# Antibody Fv variants against a HypC/HybG/HupF family chaperone

The target is a HypC/HybG/HupF family hydrogenase formation chaperone from Thermodesulfobacteriaceae.

Target sequence: MCLAYPYQILEITGPFTAKATVDGVSKEIYISLIGEPLRPGDWVLVHVDFAIQKIDEKTALETLKAYYEIFSKQYI

Starting Fv, with the heavy chain (HC) and light chain (LC) each numbered sequentially: VH: QVQLVQSGAEVKKPGASVKVSCKAFGYTFTSYNIHWVRQAPGQGLEWVGWIDPKFGNTNYAQKFQGRVTMTRDTSISTAYMELSRLRSDDTAVYYCARGGRNTYGLVIWGQGTMVTVSS VL: DIQMTQSPSSVSASVGDRVTIACRASESVYGLVNWYQQRPGKAPQLLIYATDILHSGVPSRFSGSGSGTDFTLTINSLQPEDFATYYCQQSRSLLWTFGGGTKLEIK

Co-folded model of the target and the binder:
């Protein structure tokens, strides 16, 4: 099961690509599904290396904290 | 088994540069950012910046912009921090550190490298 | 930059005491605040992340709380090994910052 996970845009690297980061881990993602311009600092939900939805910072950070609580119960 | 091992102590004169290395063991080096944190004698922790070993991207604290360069060599799982135009208030222990899984924090720390800047 | 202001800068306490250390962010950090312990001559160690989640192996006498801009670390029933310096740190922004530290000394 793949979770959609929040990532913050670090750098736009092409018309359809960006570097994104969360929790000190970065990867390249495809942003072609987002129908609006993205800028460094914007938050997106990512599924299978595709940004699928732009989200606001509050939602992103609350989602991360919720995931950390879940993952801490699995001793990770 | 997961550990970061740093290069040895350095003594430098003002105006010189220093390059500290940080070799990673026991995990996939390119999967986590490496952060650098320094601590002057008797003082608190000061975040210097991070490098993404996979892509080579960096972010530096504004205080260090223009004087710090972070690089890495993925073939030997090693990160580097170079600080130029050294001055006496750069005297500090320099740590490299890596995050833990889903913590947004620094779990694995190197042993520290003392850099002394004196005339 | 988000500034982290820690108070007090030092505290004297006895074994068995309860100690509370405060950390204030210059703007909301949405609970992305970590706490580190540093014993003399050693590298820092993560105690608590995301405000209140204990890192693996950290004794339950440590706890964290807070929201918005105001965060605390509490140590219940101090032990001799707890005399160290404590730092808060925010991870909301890409530019991380530490608090100035709180030195916990034996009375």
């Amino acid at each position: 099961m793949c979770l959609a996970y929040p990532y913050q845009i670090l750098e736009i690297t092409g018309p359809f690509t960006a570097k994104a980061t969360v929790d000190g881990v970065s990867k390249e993602i495809y942003i072609s599904l987002i129908g609006e311009p993205l800028r460094p600092g914007d938050w997106v939900l990512v599924h299978v290396d595709f940004a699928i939805q732009k989200i606001d910072e509050k939602t992103a950070l609350e989602t991360l904290k919720a995931y950390y609580e879940i993952f801490s119960k699995q001793y990770i | 088994q997961v550990q970061l091992v740093q290069s040895g102590a350095e003594v430098k004169k003002p105006g010189a540069s220093v390059k500290v290395s940080c070799k990673a063991f026991g995990y996939t080096f390119t999967s986590y950012n490496i952060h650098w944190v320094r601590q002057a004698p008797g003082q608190g922790l000061e975040w210097v910046g991070w490098i993404d070993p996979k892509f080579g991207n960096t972010n530096y604290a504004q205080k260090f912009q223009g004087r710090v360069t972070m690089t890495r060599d993925t073939s030997i799982s090693t990160a580097y921090m170079e600080l130029s135009r050294l001055r006496s208030d750069d005297t500090a222990v320099y740590y490299c550190a890596r995050g833990g899984r889903n913590t947004y924090g620094l779990v694995i720390w190197g042993q520290g490298t003392m850099v002394t800047v004196s005339s | 930059d988000i500034q982290m202001t820690q108070s007090p800068s030092s505290v004297s306490a006895s074994v068995g005491d309860r100690v509370t250390i405060a950390c204030r962010a210059s703007e909301s950090v949405y609970g992305l605040v970590n706490w580190y312990q540093q014993r003399p001559g050693k590298a820092p160690q993560l105690l608590i992340y995301a405000t209140d989640i204990l890192h693996s192996g950290v004794p339950s006498r440590f706890s964290g709380s807070g929201s918005g801009t105001d965060f605390t670390l509490t140590i219940n029933s101090l032990q001799p090994e707890d005399f160290a310096t404590y730092y808060c740190q925010q991870s909301r922004s890409l530019l991380w910052t530490f608090g100035g530290g709180t030195k916990l000394e034996i009375k």

All structures and effects are computed rather than measured, with each outcome reflecting how a predicted interface is rated.

## 1. LC Y30->A

LC Y30, in CDR-L1, rests against the helical target residues K58 and L61. Truncation to alanine greatly reduces predicted binding. The variant yields no reliable bound model, but loss of the ring probably leaves these side chains uncovered.

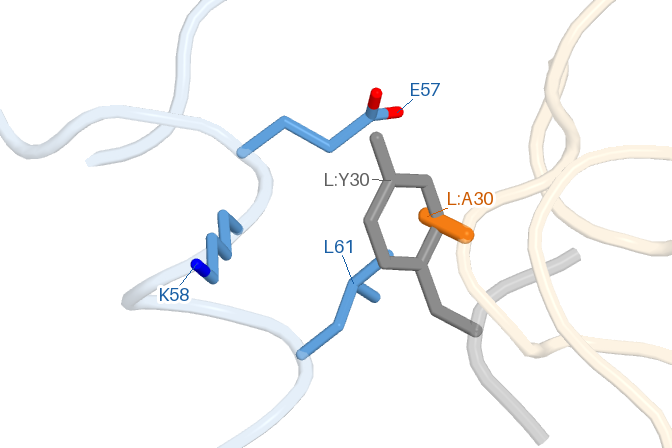
LC Y30->A, with the old side chain in gray, the new one in orange and target E57, K58 and L61 in blue. In every panel, a dashed line is a polar contact in that particular model; the discussion ignores those that don't recur across predictions.

## 2. HC F55->K / LC L94->F

HC F55 (CDR-H2) lies across target strand residues K19, S26, K27 and E28, while LC L94 (CDR-L3) grazes target Q8, L10 and T21. The variant scores below the baseline. Its placement on the target is uncertain, and the contributions of the two mutations cannot be separated.

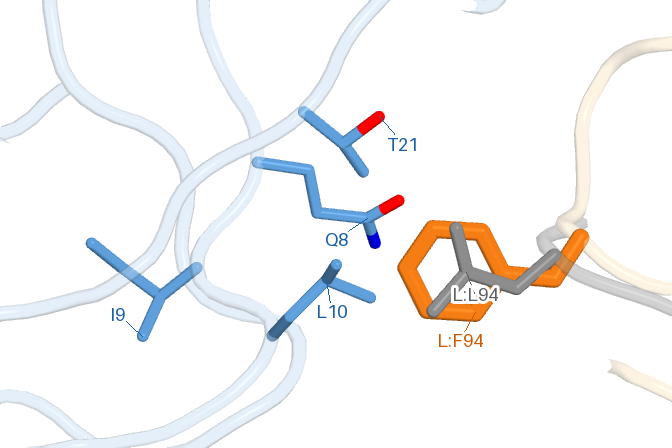
LC L94->F beside target Q8, I9, L10 and T21.

## 3. HC T103->K

HC T103, in CDR-H3, forms a backbone hydrogen bond with target D23. Lysine here is predicted to be harmful. No dependable pose emerges, though the result suggests that a long cationic side chain is poorly accommodated despite the nearby aspartate.

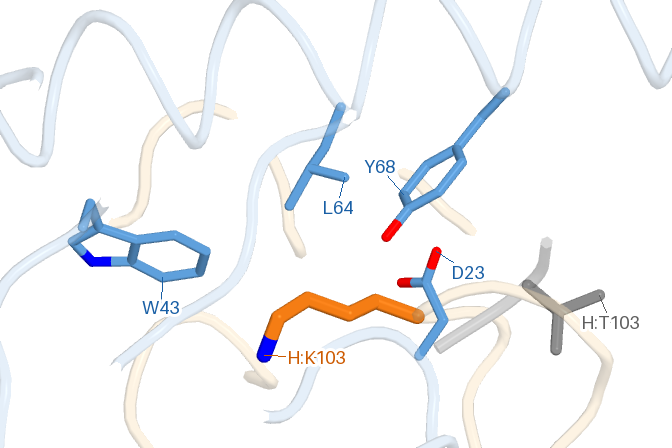
HC T103->K with target D23, W43, L64 and Y68.

## 4. HC T103->N / LC R92->T

Alongside HC T103, which bonds to target D23, this variant replaces LC R92 (CDR-L3), which forms a salt bridge with target E57 and contacts target L61. The predicted effect is strongly negative. Threonine cannot supply the salt bridge, a plausible cost, but the complex is not modelled with confidence and neither mutation is tested alone.

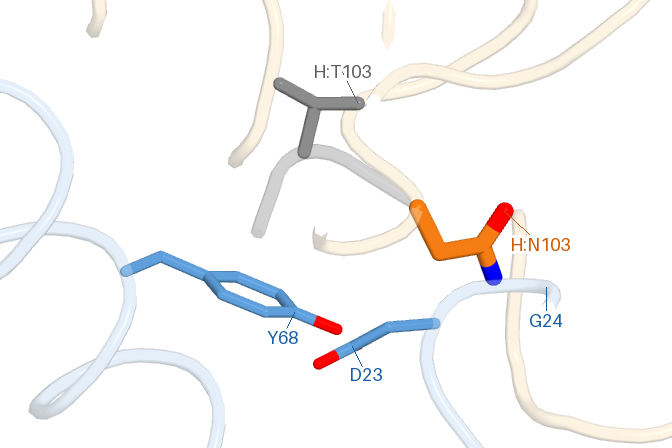
HC T103->N near target D23, G24 and Y68.

## 5. HC Y104->I / LC Y49->V

HC Y104 (CDR-H3) sits against target V22, D23 and Y68 and hydrogen-bonds to D23. The framework residue LC Y49 lightly touches target Y68 and S72. This variant is predicted to bind more weakly. Both rings give way to smaller, branched side chains, but without a trustworthy pose the cause remains open.

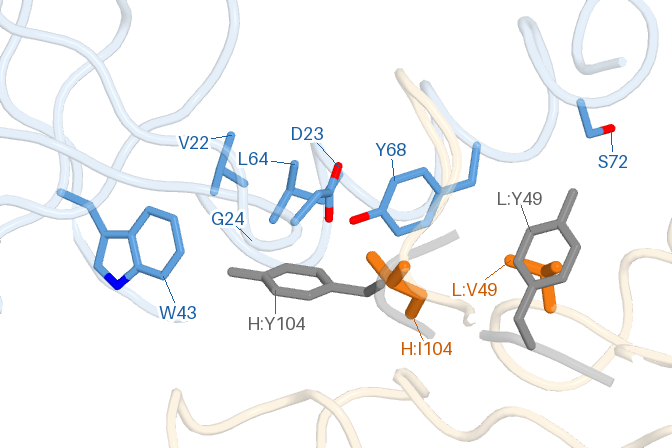
HC Y104->I / LC Y49->V among target residues including V22, D23, Y68 and S72.

## 6. HC D52->T

HC D52, in CDR-H2, makes only marginal contact with target S26. With threonine, predicted binding is improved, and the variant becomes the baseline.

HC T52 itself only brushes target L10 and S26. Elsewhere, HC R101 gains packing against target V25 and LC R92 against target E57, while HC N33 loses its backbone hydrogen bond to target G24. The benefit may come from these adjustments, or from removing a charge that is costly to shield from water.

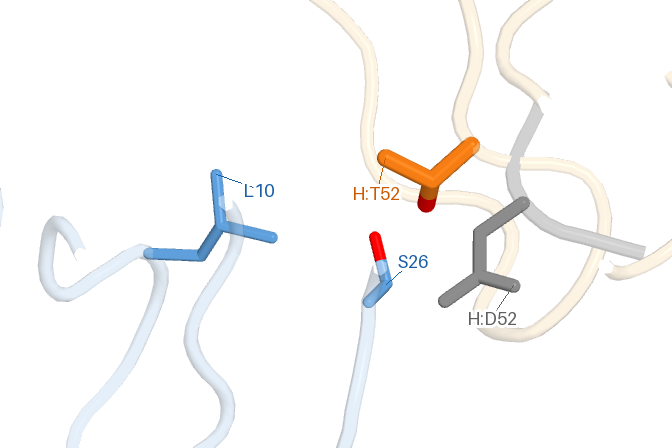
HC D52->T with target L10 and S26.

## 7. HC R101->M / LC R92->Y

HC R101 (CDR-H3) now contacts target V25, and LC R92 lies against target E57 and L61, keeping its salt bridge. Replacing both arginines scores far below the baseline. The binding geometry is unresolved. As in variant 4, a large loss accompanies removal of LC R92, which implicates the salt bridge without isolating it.

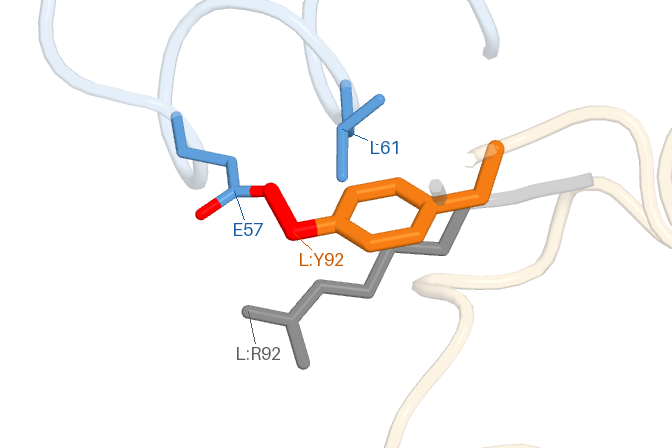
LC R92->Y beside target E57 and L61.

## 8. LC G31->S / LC L32->M

In CDR-L1, LC G31 is just within reach of target K65 and LC L32 leans on target L61. The predicted effect of the pair is positive, and both mutations are carried forward.

The new residues keep the same partners, and LC R92 loses its packing with target L61, so the contacts do not explain the gain. Flexible methionine might fit the helix surface better, or serine might steady the loop.

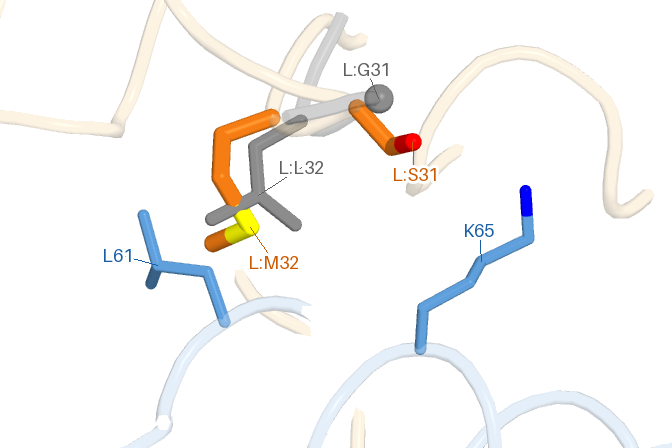
LC G31->S / LC L32->M with target L61 and K65.

## 9. LC D52->Y

LC D52, in CDR-L2, forms a salt bridge with target K65 but also lies near the like charge of target E69. The tyrosine variant is predicted to bind much more weakly.

The ring contacts both residues and hydrogen-bonds to target E69. However, the salt bridge disappears, as does the backbone hydrogen bond from LC A50 to target K65. These polar interactions appear to be worth more than the added packing.

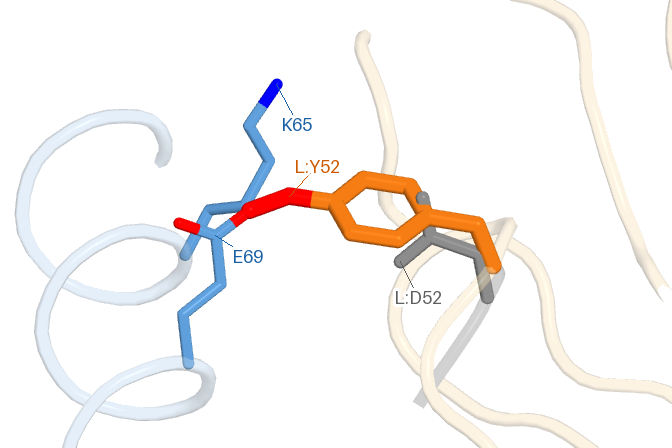
LC D52->Y with target K65 and E69.

## 10. HC S31->G

HC S31, in CDR-H1, only skims target G24 and V25. Predicted binding is unchanged with glycine, and the baseline keeps serine. The same faint contacts persist, suggesting that this side chain contributes little.

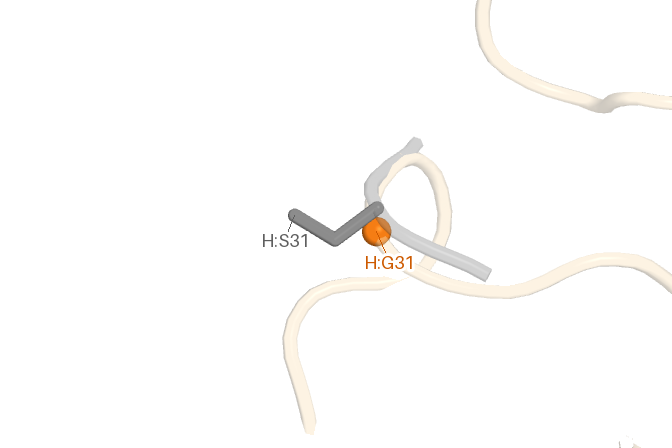
HC S31->G, with no target residue near enough to be drawn.

## 11. LC Y30->L

LC Y30, still covering target K58 and L61, is replaced with leucine. The mutation is predicted to be very harmful. Leucine reaches both residues, and LC R92 regains its contact with target L61, so the list of partners does not account for the loss. Together with variant 1, this suggests a need for tyrosine's broad ring or its hydroxyl, beyond hydrophobicity alone.

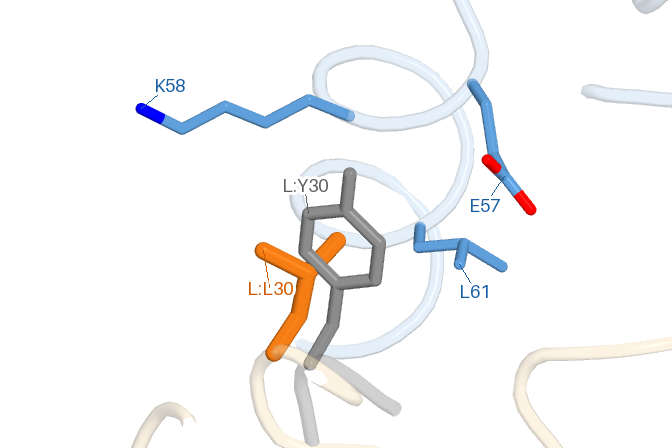
LC Y30->L beside target E57, K58 and L61.

## 12. LC D52->Q

This mutation removes the charge of LC D52, which pairs with target K65 and sits close to target E69. Predicted binding is reduced. Glutamine hydrogen-bonds to both residues and avoids the repulsion, but cannot form a salt bridge. As with tyrosine, the likely lesson is that attraction to the lysine outweighs the cost of the neighboring glutamate.

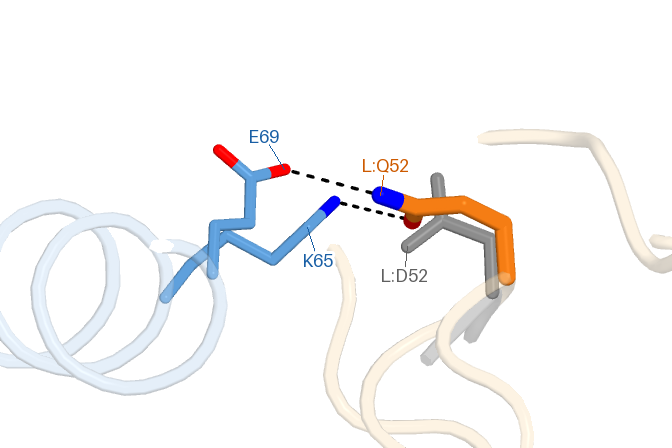
LC D52->Q near target K65 and E69.

## 13. LC Y30->L / LC A50->L

Leucine replaces both LC Y30, the partner of target K58 and L61, and LC A50 (CDR-L2), whose backbone bonds to target K65. The variant falls far below the baseline in predicted binding, and no convincing pose is obtained. LC Y30->L is already strongly unfavorable alone, so little can be inferred about LC A50->L.

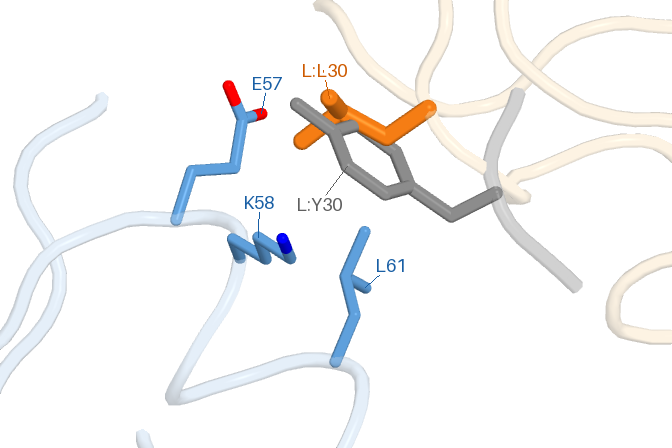
LC Y30->L in the double variant, with target E57, K58 and L61.

## 14. HC F55->R

HC F55 spans target K19, S26, K27 and E28. Substituting arginine has a negative predicted effect. The new residue forms a salt bridge with target E28 and still contacts target K19, but brings a like charge close to that lysine. Packing with target S26 and K27 is lost, as is that between HC R101 and target V25. A neutral ring probably suits this patch of mixed charge better than a cation, consistent with variant 2.

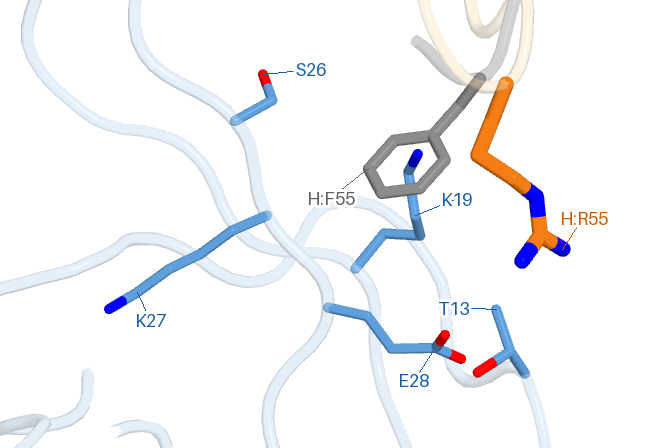
HC F55->R with target T13, K19, S26, K27 and E28.

## 15. HC F55->W / HC N57->F

Both positions are in CDR-H2, where HC F55 covers target K19 and S26 to E28, and HC N57 hydrogen-bonds to target E11. The variant scores below the baseline. Tryptophan retains the same partners, while HC F57 trades the hydrogen bond for contact with target L10. Either the missing bond or the bulkier ring at HC position 55 could be responsible.

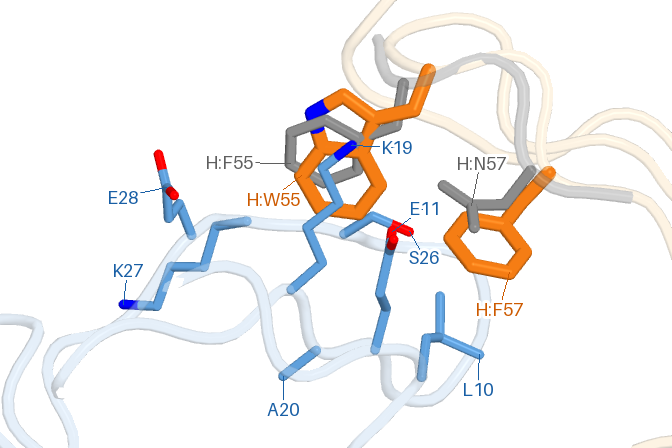
HC F55->W / HC N57->F among target residues including L10, E11, K19 and E28.

## 16. HC Y104->P

In the current baseline, HC Y104 contacts target V22, D23 and L64. The proline variant is predicted to bind more tightly and becomes the baseline.

HC P104 settles against target Y68. In addition, HC N33 now contacts target V25, HC W50 contacts target T21, and HC G100 forms a backbone-to-backbone hydrogen bond with target G24. Proline's small, constrained ring may shape CDR-H3 so that the heavy chain sits closer. Isoleucine brings no gain in variant 5, although a second mutation and a different baseline complicate that comparison.

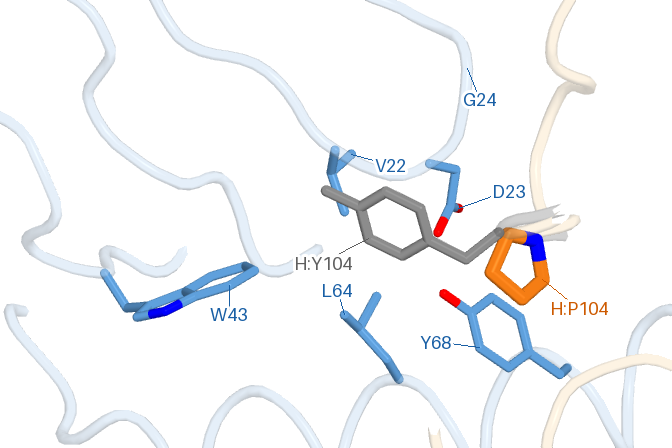
HC Y104->P with target V22, D23, G24, W43, L64 and Y68.

## Final design and target preferences

The best design overall is variant 16, carrying HC D52->T / HC Y104->P / LC G31->S / LC L32->M. It scores far above the starting Fv, and its interface is modelled with confidence.

Final sequence: VH: QVQLVQSGAEVKKPGASVKVSCKAFGYTFTSYNIHWVRQAPGQGLEWVGWITPKFGNTNYAQKFQGRVTMTRDTSISTAYMELSRLRSDDTAVYYCARGGRNTPGLVIWGQGTMVTVSS VL: DIQMTQSPSSVSASVGDRVTIACRASESVYSMVNWYQQRPGKAPQLLIYATDILHSGVPSRFSGSGSGTDFTLTINSLQPEDFATYYCQQSRSLLWTFGGGTKLEIK

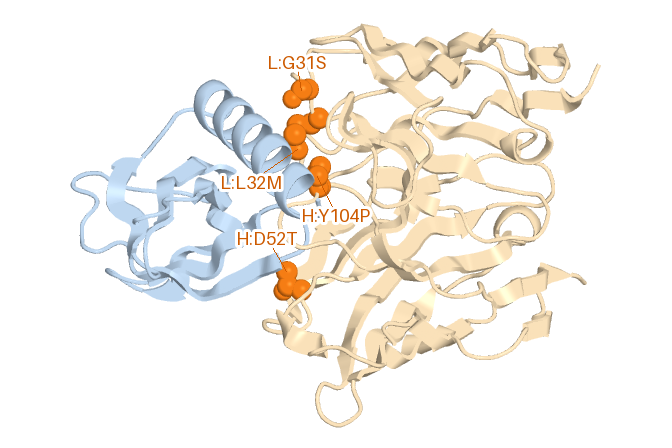
The final complex, with the target in pale blue, the Fv in pale orange and the side chains that differ from the start as orange spheres.

On the target's helical surface, the predictions favor tyrosine at LC 30 over target K58 and L61, and an acidic residue at LC 52 opposite target K65. Single mutations support both preferences. Arginine at LC 92, opposite target E57, also appears favored, though the evidence comes from double mutations. LC S31 and LC M32 are favored as a pair, and in the final model they contact target K65, L61 and Y68.

On the target's strands, the predictions favor phenylalanine at HC 55 and a small, neutral threonine at HC 52. In the final model, HC W50 covers target L10 and T21, and the amide of HC N57 bonds to target E11 and K19. The target loop at D23 and G24 is held by backbone hydrogen bonds from HC N33, HC G100 and HC N102, with proline preferred at HC 104. Loop shape may therefore matter more here than side-chain size.

The predictions argue against aliphatic replacements for LC Y30, neutralizing LC D52, and placing long cations at HC 55 or HC 103. An added hydrogen bond or salt bridge is not predicted to help when it displaces the charge pair with target K65 or the aromatic cover of the target's strands.